Engineer: The target is an RNA-binding protein, and the chain shown may be only one domain of it. Target sequence: MATLTLPLKSEYFEAIKQGEKREEFRLVTPYWRKRLEGRCYDSIELTCGYPKRDDLSRRLKRPWKGYRITTLTHPHFGDEPVQVYAINVEQ
The binder is an antibody Fv, heavy chain (H:) then light chain (L:), each numbered straight through from its first residue. Starting binder: VH: EVQLVESGGGLVQPDGSLRLSCAVSGYSSGDDFIMNWIRQTPGKGLEWVASVLDSGFTFYNPSVKGRITISRDGSKNTFYLQMNSLRAEDTAVYYCAKEALIRNALAFDVWGQGTLVTVSS VL: DIQLTQSPSSLSASVGDRVTITCRASKSLSDNLLNGLNWYQQKPGRAPKLLIYAASNLQSGVPSRFSGSGSGTHFTLTISSLQPEDFATYYCQQFLFDPLTFGQGTKVEIK

Folding the sequences together gives this model.
């Protein structure tokens, strides 16, 4: 089947690696709807930046456990609530 | 192997309606993909028209919003494009195309051969 | 809408020639490891056929003489040694921004 690959900034990658961050967020957009809705992934691979294929120290492979849609407010997106995919990145 | 065959094109009067069909074969149960309609004219080239997801969500090019509806039957063997209030600029060859997720990219990996829609003045 | 402008609009070439086609985007198509640009080949009377996805990845079954490169707003398709079956029209297409858009095409003709 397929693996969803999500490149992350180092701070988010490390937080996920340490178990401090359990979900990764993406805005609900046509692009993300096409990548997430109705898809059958086996696993999710989280990367610290853009590592070479054999650099396993900057890759985390985890089971695909799906996502939920939720609403949150974040200063980066302005003052209004936005819909996001909350992608499960737990071990 | 997935194959797509369009039908339902033809000559139609301005402000008329037409329903295009896309027959899907070689589809494996459990496969998911996004079906699209893309049209082509000598003047405008290739233009994406509409998408429908396995979930039933639809997306439309703003240029056709309100006049065109994409849909599918429950078996996923046939996809439709309902076109209303047709105008001269809707004259084109209409393709159905499968949109695949290939190593995180989205691309139209399978196309039908197209069906011609001509809107006469 | 994202405008994709191909150069040249047409060209004439001989079998064996190296051909390069460019696609410029009105907005960056680079987003986290992903270059959101594909290339298609279309022969007269036929549907387009996928050649390259995500700027540089060769689609299964496509000859290795085809290659793609680029990032940001500037992308290229190269045919290293043109073959008789390569005389066609080539289109770039972006998939990051809605609506999805195509370049105007580049026609490659026999000299």
């Amino acid at each position: 089947m397929a693996t969803l690959t999500l490149p992350l900034k180092s701070e988010y990658f490390e937080a996920i690696k340490q178990g401090e961050k359990r979900e990764e967020f993406r805005l609900v957009t046509p692009y993300w709807r096409k990548r997430l809705e109705g898809r059958c992934y086996d696993s999710i691979e989280l990367t610290c930046g853009y590592p070479k294929r054999d650099d396993l120290s900057r890759r985390l492979k985890r089971p695909w456990k799906g996502y939920r849609i939720t609403t949150l407010t974040h200063p980066h997106f302005g003052d209004e609530p936005v819909q996001v995919y909350a992608i499960n990145v737990e071990q | 192997e997935v194959q797509l065959v369009e039908s339902g094109g033809g000559l139609v009067q301005p402000d008329g309606s037409l329903r295009l069909s896309c027959a899907v074969s070689g589809y494996s149960s459990g496969d998911d993909f996004i079906m699209n309609w893309i049209r082509q004219t000598p003047g405008k080239g290739l233009e994406w028209v509409a998408s429908v997801l396995d979930s039933g969500f639809t997306f439309y090019n703003p240029s056709v919003k309100g006049r065109i509806t994409i849909s599918r039957d429950g078996s996923k063997n046939t996809f439709y494009l309902q076109m209303n209030s047709l105008r001269a600029e809707d004259t084109a060859v209409y393709y159905c195309a499968k949109e695949a997720l290939i190593r995180n990219a989205l691309a139209f990996d399978v196309w039908g051969q197209g069906t011609l829609v001509t809107v006469s003045s | 809408d994202i405008q994709l402008t191909q150069s040249p609009s047409s060209l004439s070439a001989s079998v064996g020639d190296r051909v390069t086609i460019t696609c410029r985007a009105s907005k960056s198509l680079s987003d986290n490891l992903l270059n959101g640009l594909n290339w298609y080949q279309q022969k007269p009377g036929r549907a387009p056929k996928l050649l390259i996805y995500a700027a540089s990845n060769l689609q299964s079954g496509v000859p290795s003489r085809f290659s793609g490169s680029g990032s940001g707003t500037h992308f290229t398709l190269t045919i290293s040694s043109l073959q008789p079956e390569d005389f066609a029209t080539y289109y770039c297409q972006q998939f990051l921004f809605d609506p999805l858009t195509f370049g105007q095409g580049t026609k490659v003709e026999i000299k």
Where on the target does it sit?

Analyst: On a strongly basic patch. The helical stretch P30, Y31, W32, R33, K34, R35 is at its centre, with P7, L8, K9 and R26 to one side and E37, G38, R39, G49 and Y50 in nearby loops. Everything here, structures and outcomes alike, is a model's prediction; none of it has been measured in a laboratory.

Engineer: What holds the starting binder there?

Analyst: In the model, H:E99 forms a salt bridge with target K34, and H:N104 hydrogen-bonds to R35. Around them, greasy binder side chains cover Y31, K34 and their neighbours. This binder is the first reference.

Engineer: Take a mutant with two mutations, H:L53S and L:L34F. H:L53 grazes target K34 and E37, while L:L34 rests against Y31.

Analyst: The pair is expected to hurt, and the reference stays. The model settles on no reliable placement, so there are no new contacts to read. Serine gives up greasy surface and phenylalanine adds bulk; either could be the problem, and the pair can't say which.

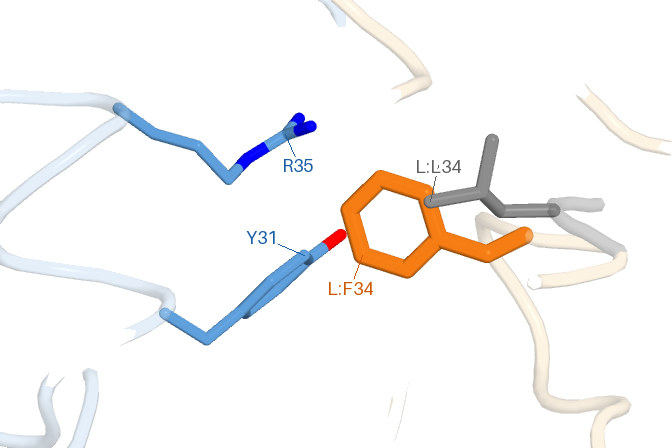
L:L34F near target Y31 and R35, with the old side chain gray, the new one orange and the target's residues blue. The close-ups each come from a single predicted structure, whose polar contacts are dashed; the text goes by what most predictions agree on, which may be fewer bonds.

Engineer: Next, H:E99G with L:D98R. H:E99 holds the salt bridge to K34, and L:D98 lies against P30.

Analyst: This mutant is much less likely to bind, by the model, so the reference is unchanged. Its pose is uncertain too. Both mutations remove a negative charge facing a basic patch, and one adds a positive charge, which probably invites repulsion. Their shares can't be separated.

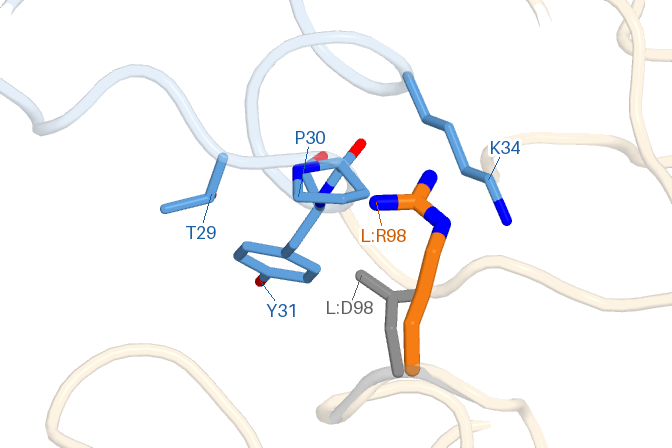
L:D98R, laid onto the reference's pose, near target T29, P30, Y31 and K34.

Engineer: What about H:I34E plus H:N104W? H:I34 covers part of K34, and H:N104 makes the hydrogen bond to R35.

Analyst: Together they are computed to be highly unfavorable, and the reference holds. No dependable pose comes out. An acid near K34 sounds attractive, but it replaces a greasy contact, and tryptophan is far bulkier than asparagine. Either change may be responsible.

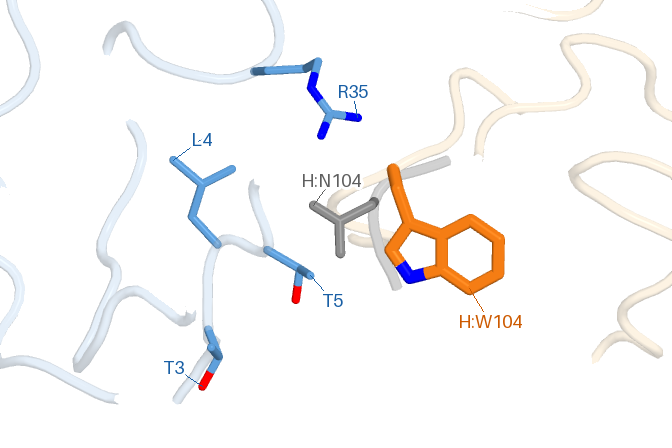
H:N104W, laid onto the reference's pose, near target T3, L4, T5 and R35.

Engineer: Now a single mutation, L:F95K. The phenylalanine sits against the ring of Y31.

Analyst: It is expected to hurt badly, and the reference remains. The model can't place this mutant with confidence. Because the mutation is alone, the loss belongs to it: lysine swaps an aromatic ring for a positive charge on an already basic patch.

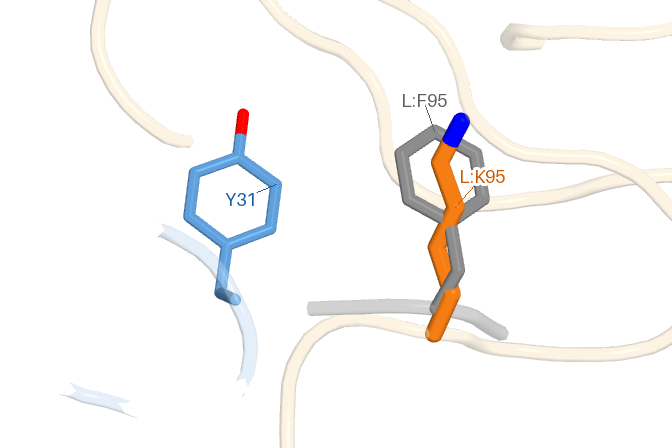
L:F95K, laid onto the reference's pose, near target Y31.

Engineer: H:I34W and H:F57Y come next. H:I34 covers K34; H:F57 only skims E37.

Analyst: The pair is computed to be neutral, so the reference is kept. H:W34 makes just slight contact with K34 and R39, H:Y57 still skims E37, and L:N32 now reaches R26. A larger ring at H:34 doesn't produce a larger contact here, which may be why nothing is gained.

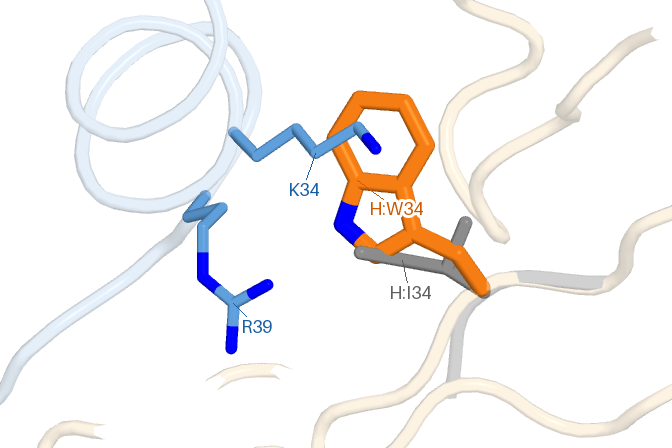
H:I34W near target K34 and R39, with the old binder laid onto the new pose.

Engineer: And H:L106S, where the leucine nestles against Y31 and K34?

Analyst: By the model, this mutant is about as likely to bind as the reference, which stays. H:S106 has only glancing contact with Y31 and R35, H:N104 loses its hydrogen bond to R35, and L:L96 leaves Y31. In return, the backbones of H:I102 and H:A105 hydrogen-bond to R35, and H:R103 meets Y50. The new contacts may offset the lost ones.

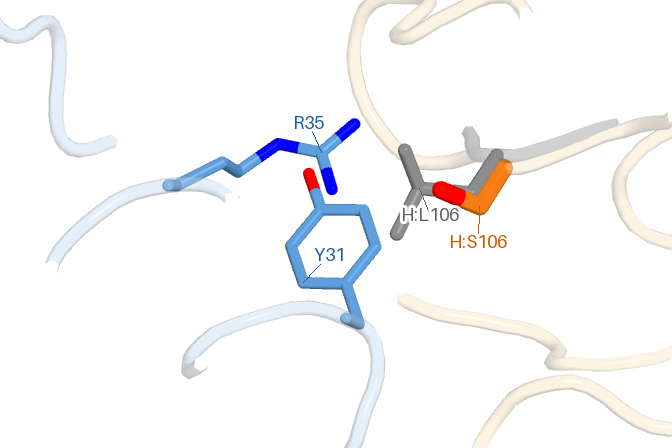
H:L106S near target Y31 and R35, with the old binder laid onto the new pose.

Engineer: Consider H:D32F with L:D98I. H:D32 lightly touches R39, and L:D98 lies against P30.

Analyst: The double mutant is computed to be far more favorable and becomes the new reference. H:F32 now covers parts of K34 and R39, L:I98 keeps the contact with P30, and H:D54 gains a salt bridge to R39. The hydrogen bond from H:N104 to R35 disappears. Greasy side chains probably use these surfaces better than the two aspartates did, though the credit is shared.

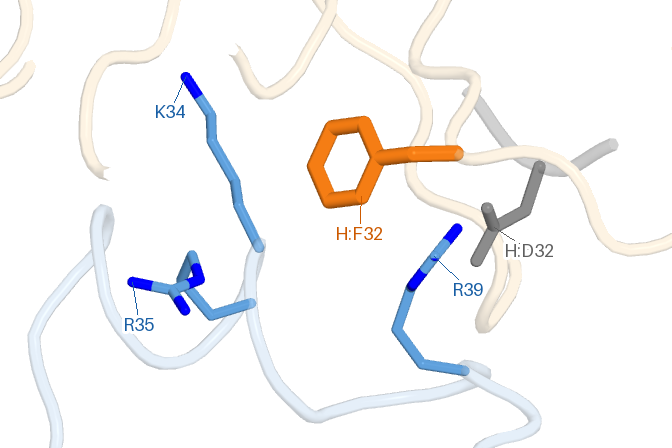
H:D32F near target K34, R35 and R39, with the old binder laid onto the new pose.

Engineer: On that reference, H:F59H and H:R103M. H:F59 spans P30, R33 and K34, while H:R103 brushes Y50.

Analyst: This one is expected to hurt severely, so the reference stands. The mutant has no trustworthy pose. Histidine is smaller and more polar than phenylalanine, so it may cover that broad surface less well, but the change at H:103 clouds the reading.

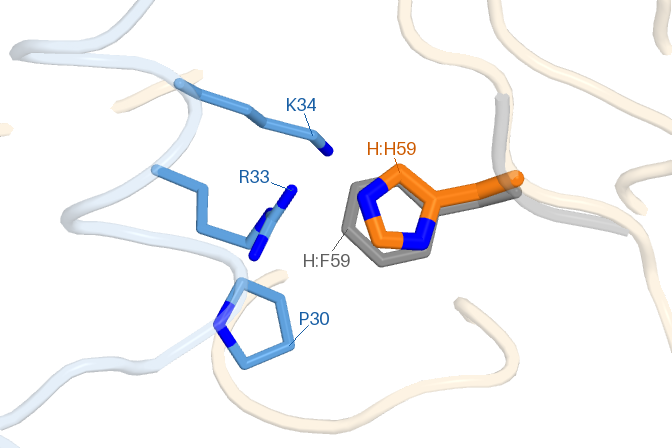
H:F59H, laid onto the reference's pose, near target P30, R33 and K34.

Engineer: L:D31E, then. L:D31 has no steady contact with the target.

Analyst: The mutation is predicted to make no real difference, and the reference is retained. Glutamate finds no steady contact either. The charge is the same and nothing on the target is within reach, which fits the result.

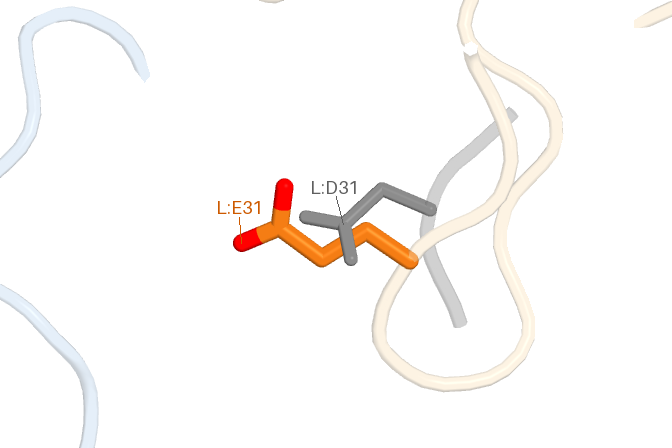
L:D31E, with no target residue close enough to be drawn.

Engineer: How does H:L53W fare? In this reference the leucine rests on R33 and K34.

Analyst: It is much less likely to bind, by the model, and the reference is unchanged. The predicted placement is unreliable. This is a lone mutation, so the drop is its own. Tryptophan is greasy too, so its size is the likelier trouble.

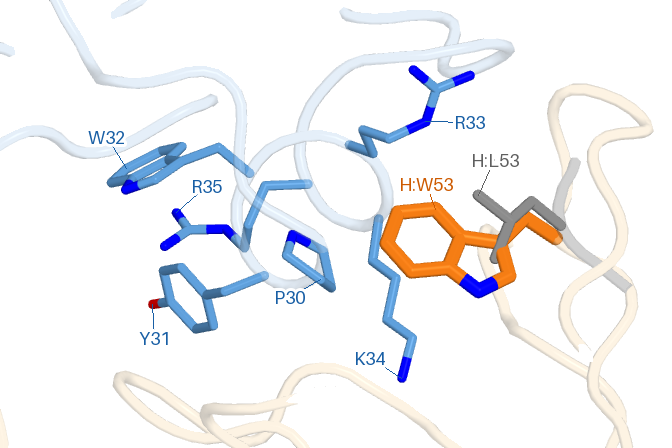
H:L53W, laid onto the reference's pose, near target P30, Y31, W32, R33, K34 and R35.

Engineer: H:E99A together with L:I98V? H:E99 both contacts K34 and bridges to it; L:I98 covers P30.

Analyst: The pair is computed to be strongly unfavorable, leaving the reference in place. Again the model commits to no pose. Alanine can't carry the charge that pairs with K34, whereas valine is only a little smaller than isoleucine. That makes H:E99A the likelier culprit, but not a proven one.

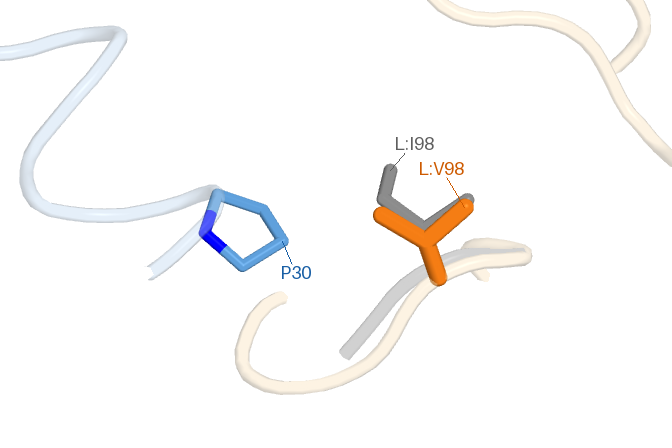
L:I98V, laid onto the reference's pose, near target P30.

Engineer: Next are H:F57L and L:N32Y. H:F57 sits against R33, and L:N32 just reaches Y50.

Analyst: This mutant is expected to help, and it becomes the reference. H:L57 keeps the contact with R33. L:Y32 covers L8 and K9, and its side chain hydrogen-bonds to the backbone of both. H:L53 loses R33, and H:E99 loses its packing against K34. Tyrosine offers both a ring and a polar group, a plausible source of the gain, although the mutations aren't tested apart.

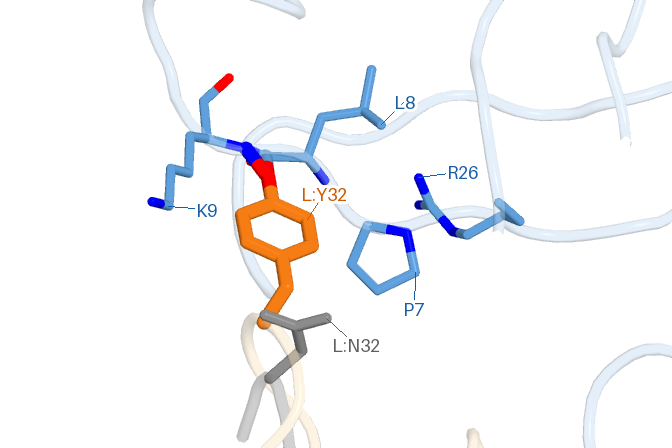
L:N32Y near target P7, L8, K9 and R26.

Engineer: H:F32L with H:L101F: the first residue covers R39, the second R35.

Analyst: The model makes this mutant less likely to bind, so the reference stays. H:L32 still covers R39, and H:F101 actually spreads over Y31, K34 and R35. The listed loss is the hydrogen bond from H:N104 to Y50. That may matter, but the contacts don't fully explain the result.

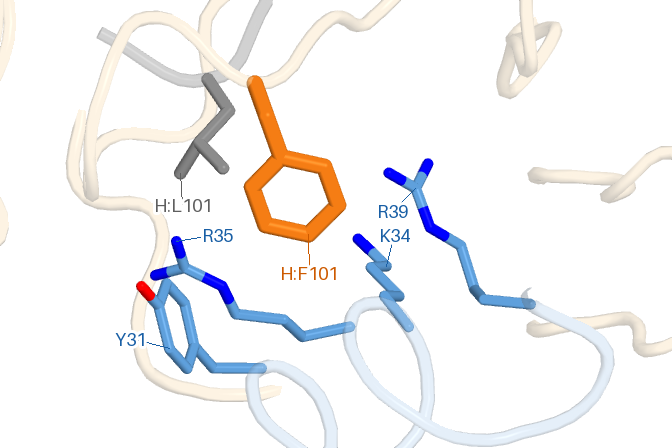
H:L101F near target Y31, K34, R35 and R39.

Engineer: What does H:N104D do? The asparagine hydrogen-bonds to Y50, and its backbone does the same with Y31.

Analyst: Alone, it is computed to be favorable, and the mutant is the new reference. H:D104 keeps both hydrogen bonds and also packs against Y50. Nearby, L:Y32 reaches R26 and L:L33 reaches K9. A negative charge probably suits this basic surface better than a neutral amide.

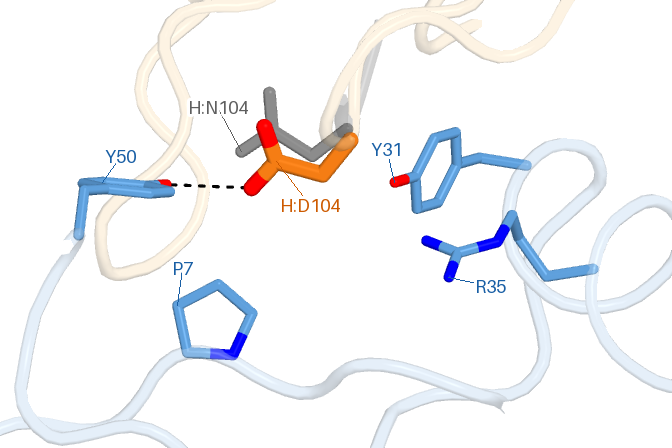
H:N104D near target P7, Y31, R35 and Y50.

Engineer: H:F59L and H:L101G? H:F59 still spans P30, R33 and K34, and H:L101 still covers R35.

Analyst: Both together are expected to hurt a great deal, and the reference holds. There is no pose to rely on. Leucine is smaller than phenylalanine, and glycine has no side chain to cover R35, so lost greasy surface is a fair guess, with the blame undivided.

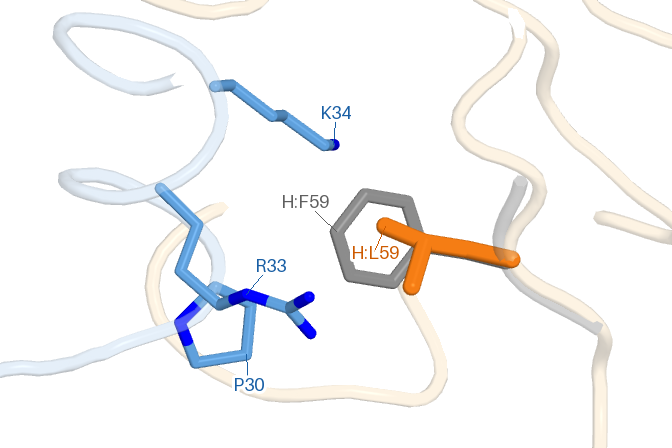
H:F59L, laid onto the reference's pose, near target P30, R33 and K34.

Engineer: And H:D104G, which removes the side chain that hydrogen-bonds to and packs against Y50?

Analyst: It is computed to be far less favorable, so the reference is not replaced. H:G104 keeps only its backbone hydrogen bond to Y31. H:R103 leaves Y50, L:Y32 gives up R26, and L:L33 shifts from L8 to G49, while L:Y32 gains a side-chain hydrogen bond to the backbone of L8. Losing the acidic side chain is the likely reason.

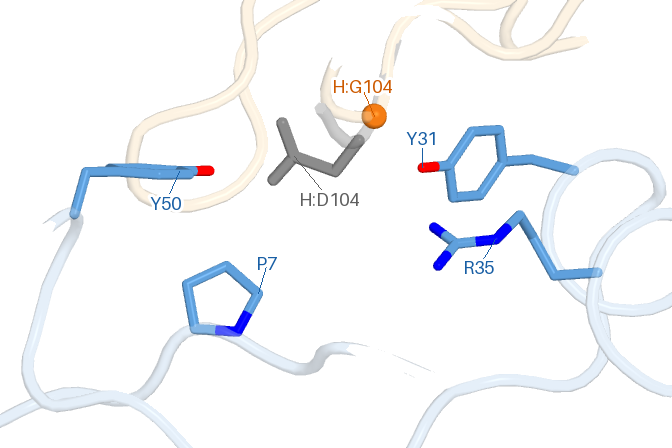
H:D104G near target P7, Y31, R35 and Y50.

Engineer: Which design stands at the end?

Analyst: The H:N104D mutant, which also carries H:D32F, H:F57L, L:N32Y and L:D98I. It is predicted to be far better than the starting binder. Final binder: VH: EVQLVESGGGLVQPDGSLRLSCAVSGYSSGDFFIMNWIRQTPGKGLEWVASVLDSGLTFYNPSVKGRITISRDGSKNTFYLQMNSLRAEDTAVYYCAKEALIRDALAFDVWGQGTLVTVSS VL: DIQLTQSPSSLSASVGDRVTITCRASKSLSDYLLNGLNWYQQKPGRAPKLLIYAASNLQSGVPSRFSGSGSGTHFTLTISSLQPEDFATYYCQQFLFIPLTFGQGTKVEIK

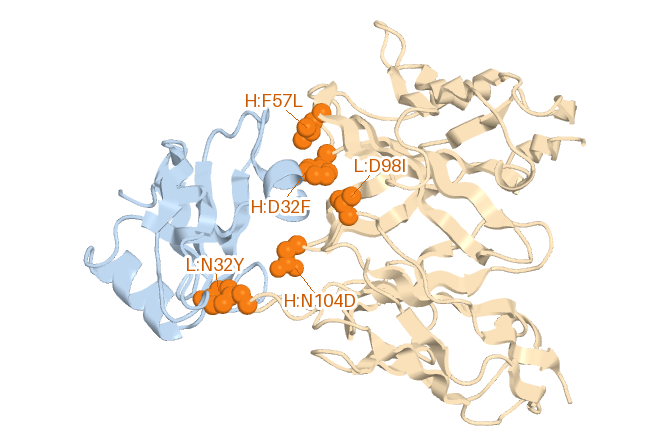
The whole final complex, target pale blue and binder pale orange, with the side chains that differ from the start as orange spheres.

Engineer: So what does this target want from a binder?

Analyst: The predictions favor acids at a few chosen points and greasy side chains around them. H:D104 has the clearest case: aspartate beats asparagine, and glycine is far worse. H:E99 faces K34, and both mutants lacking it fall sharply, though each carries a second mutation. H:D54 bridges to R39 but is never varied.

Engineer: And the greasy positions?

Analyst: Keep an aromatic at L:95 against Y31; lysine alone is very costly there. Keep leucine at H:53, since tryptophan alone is far worse and serine does poorly in a pair. Phenylalanine at H:59 and H:32, leucine at H:101 and isoleucine at L:98 also look best, but those comparisons all rest on paired mutations. Tyrosine at L:32 is promising with the same caveat.

Engineer: Where is there freedom, and what should be avoided?

Analyst: L:31 tolerates aspartate or glutamate, and H:106 accepts serine in the starting binder. H:57 takes leucine in a helpful pair and tyrosine in a neutral one. Avoid adding positive charge to this basic patch, stripping away its acidic partners, or assuming that a bigger side chain must grip better.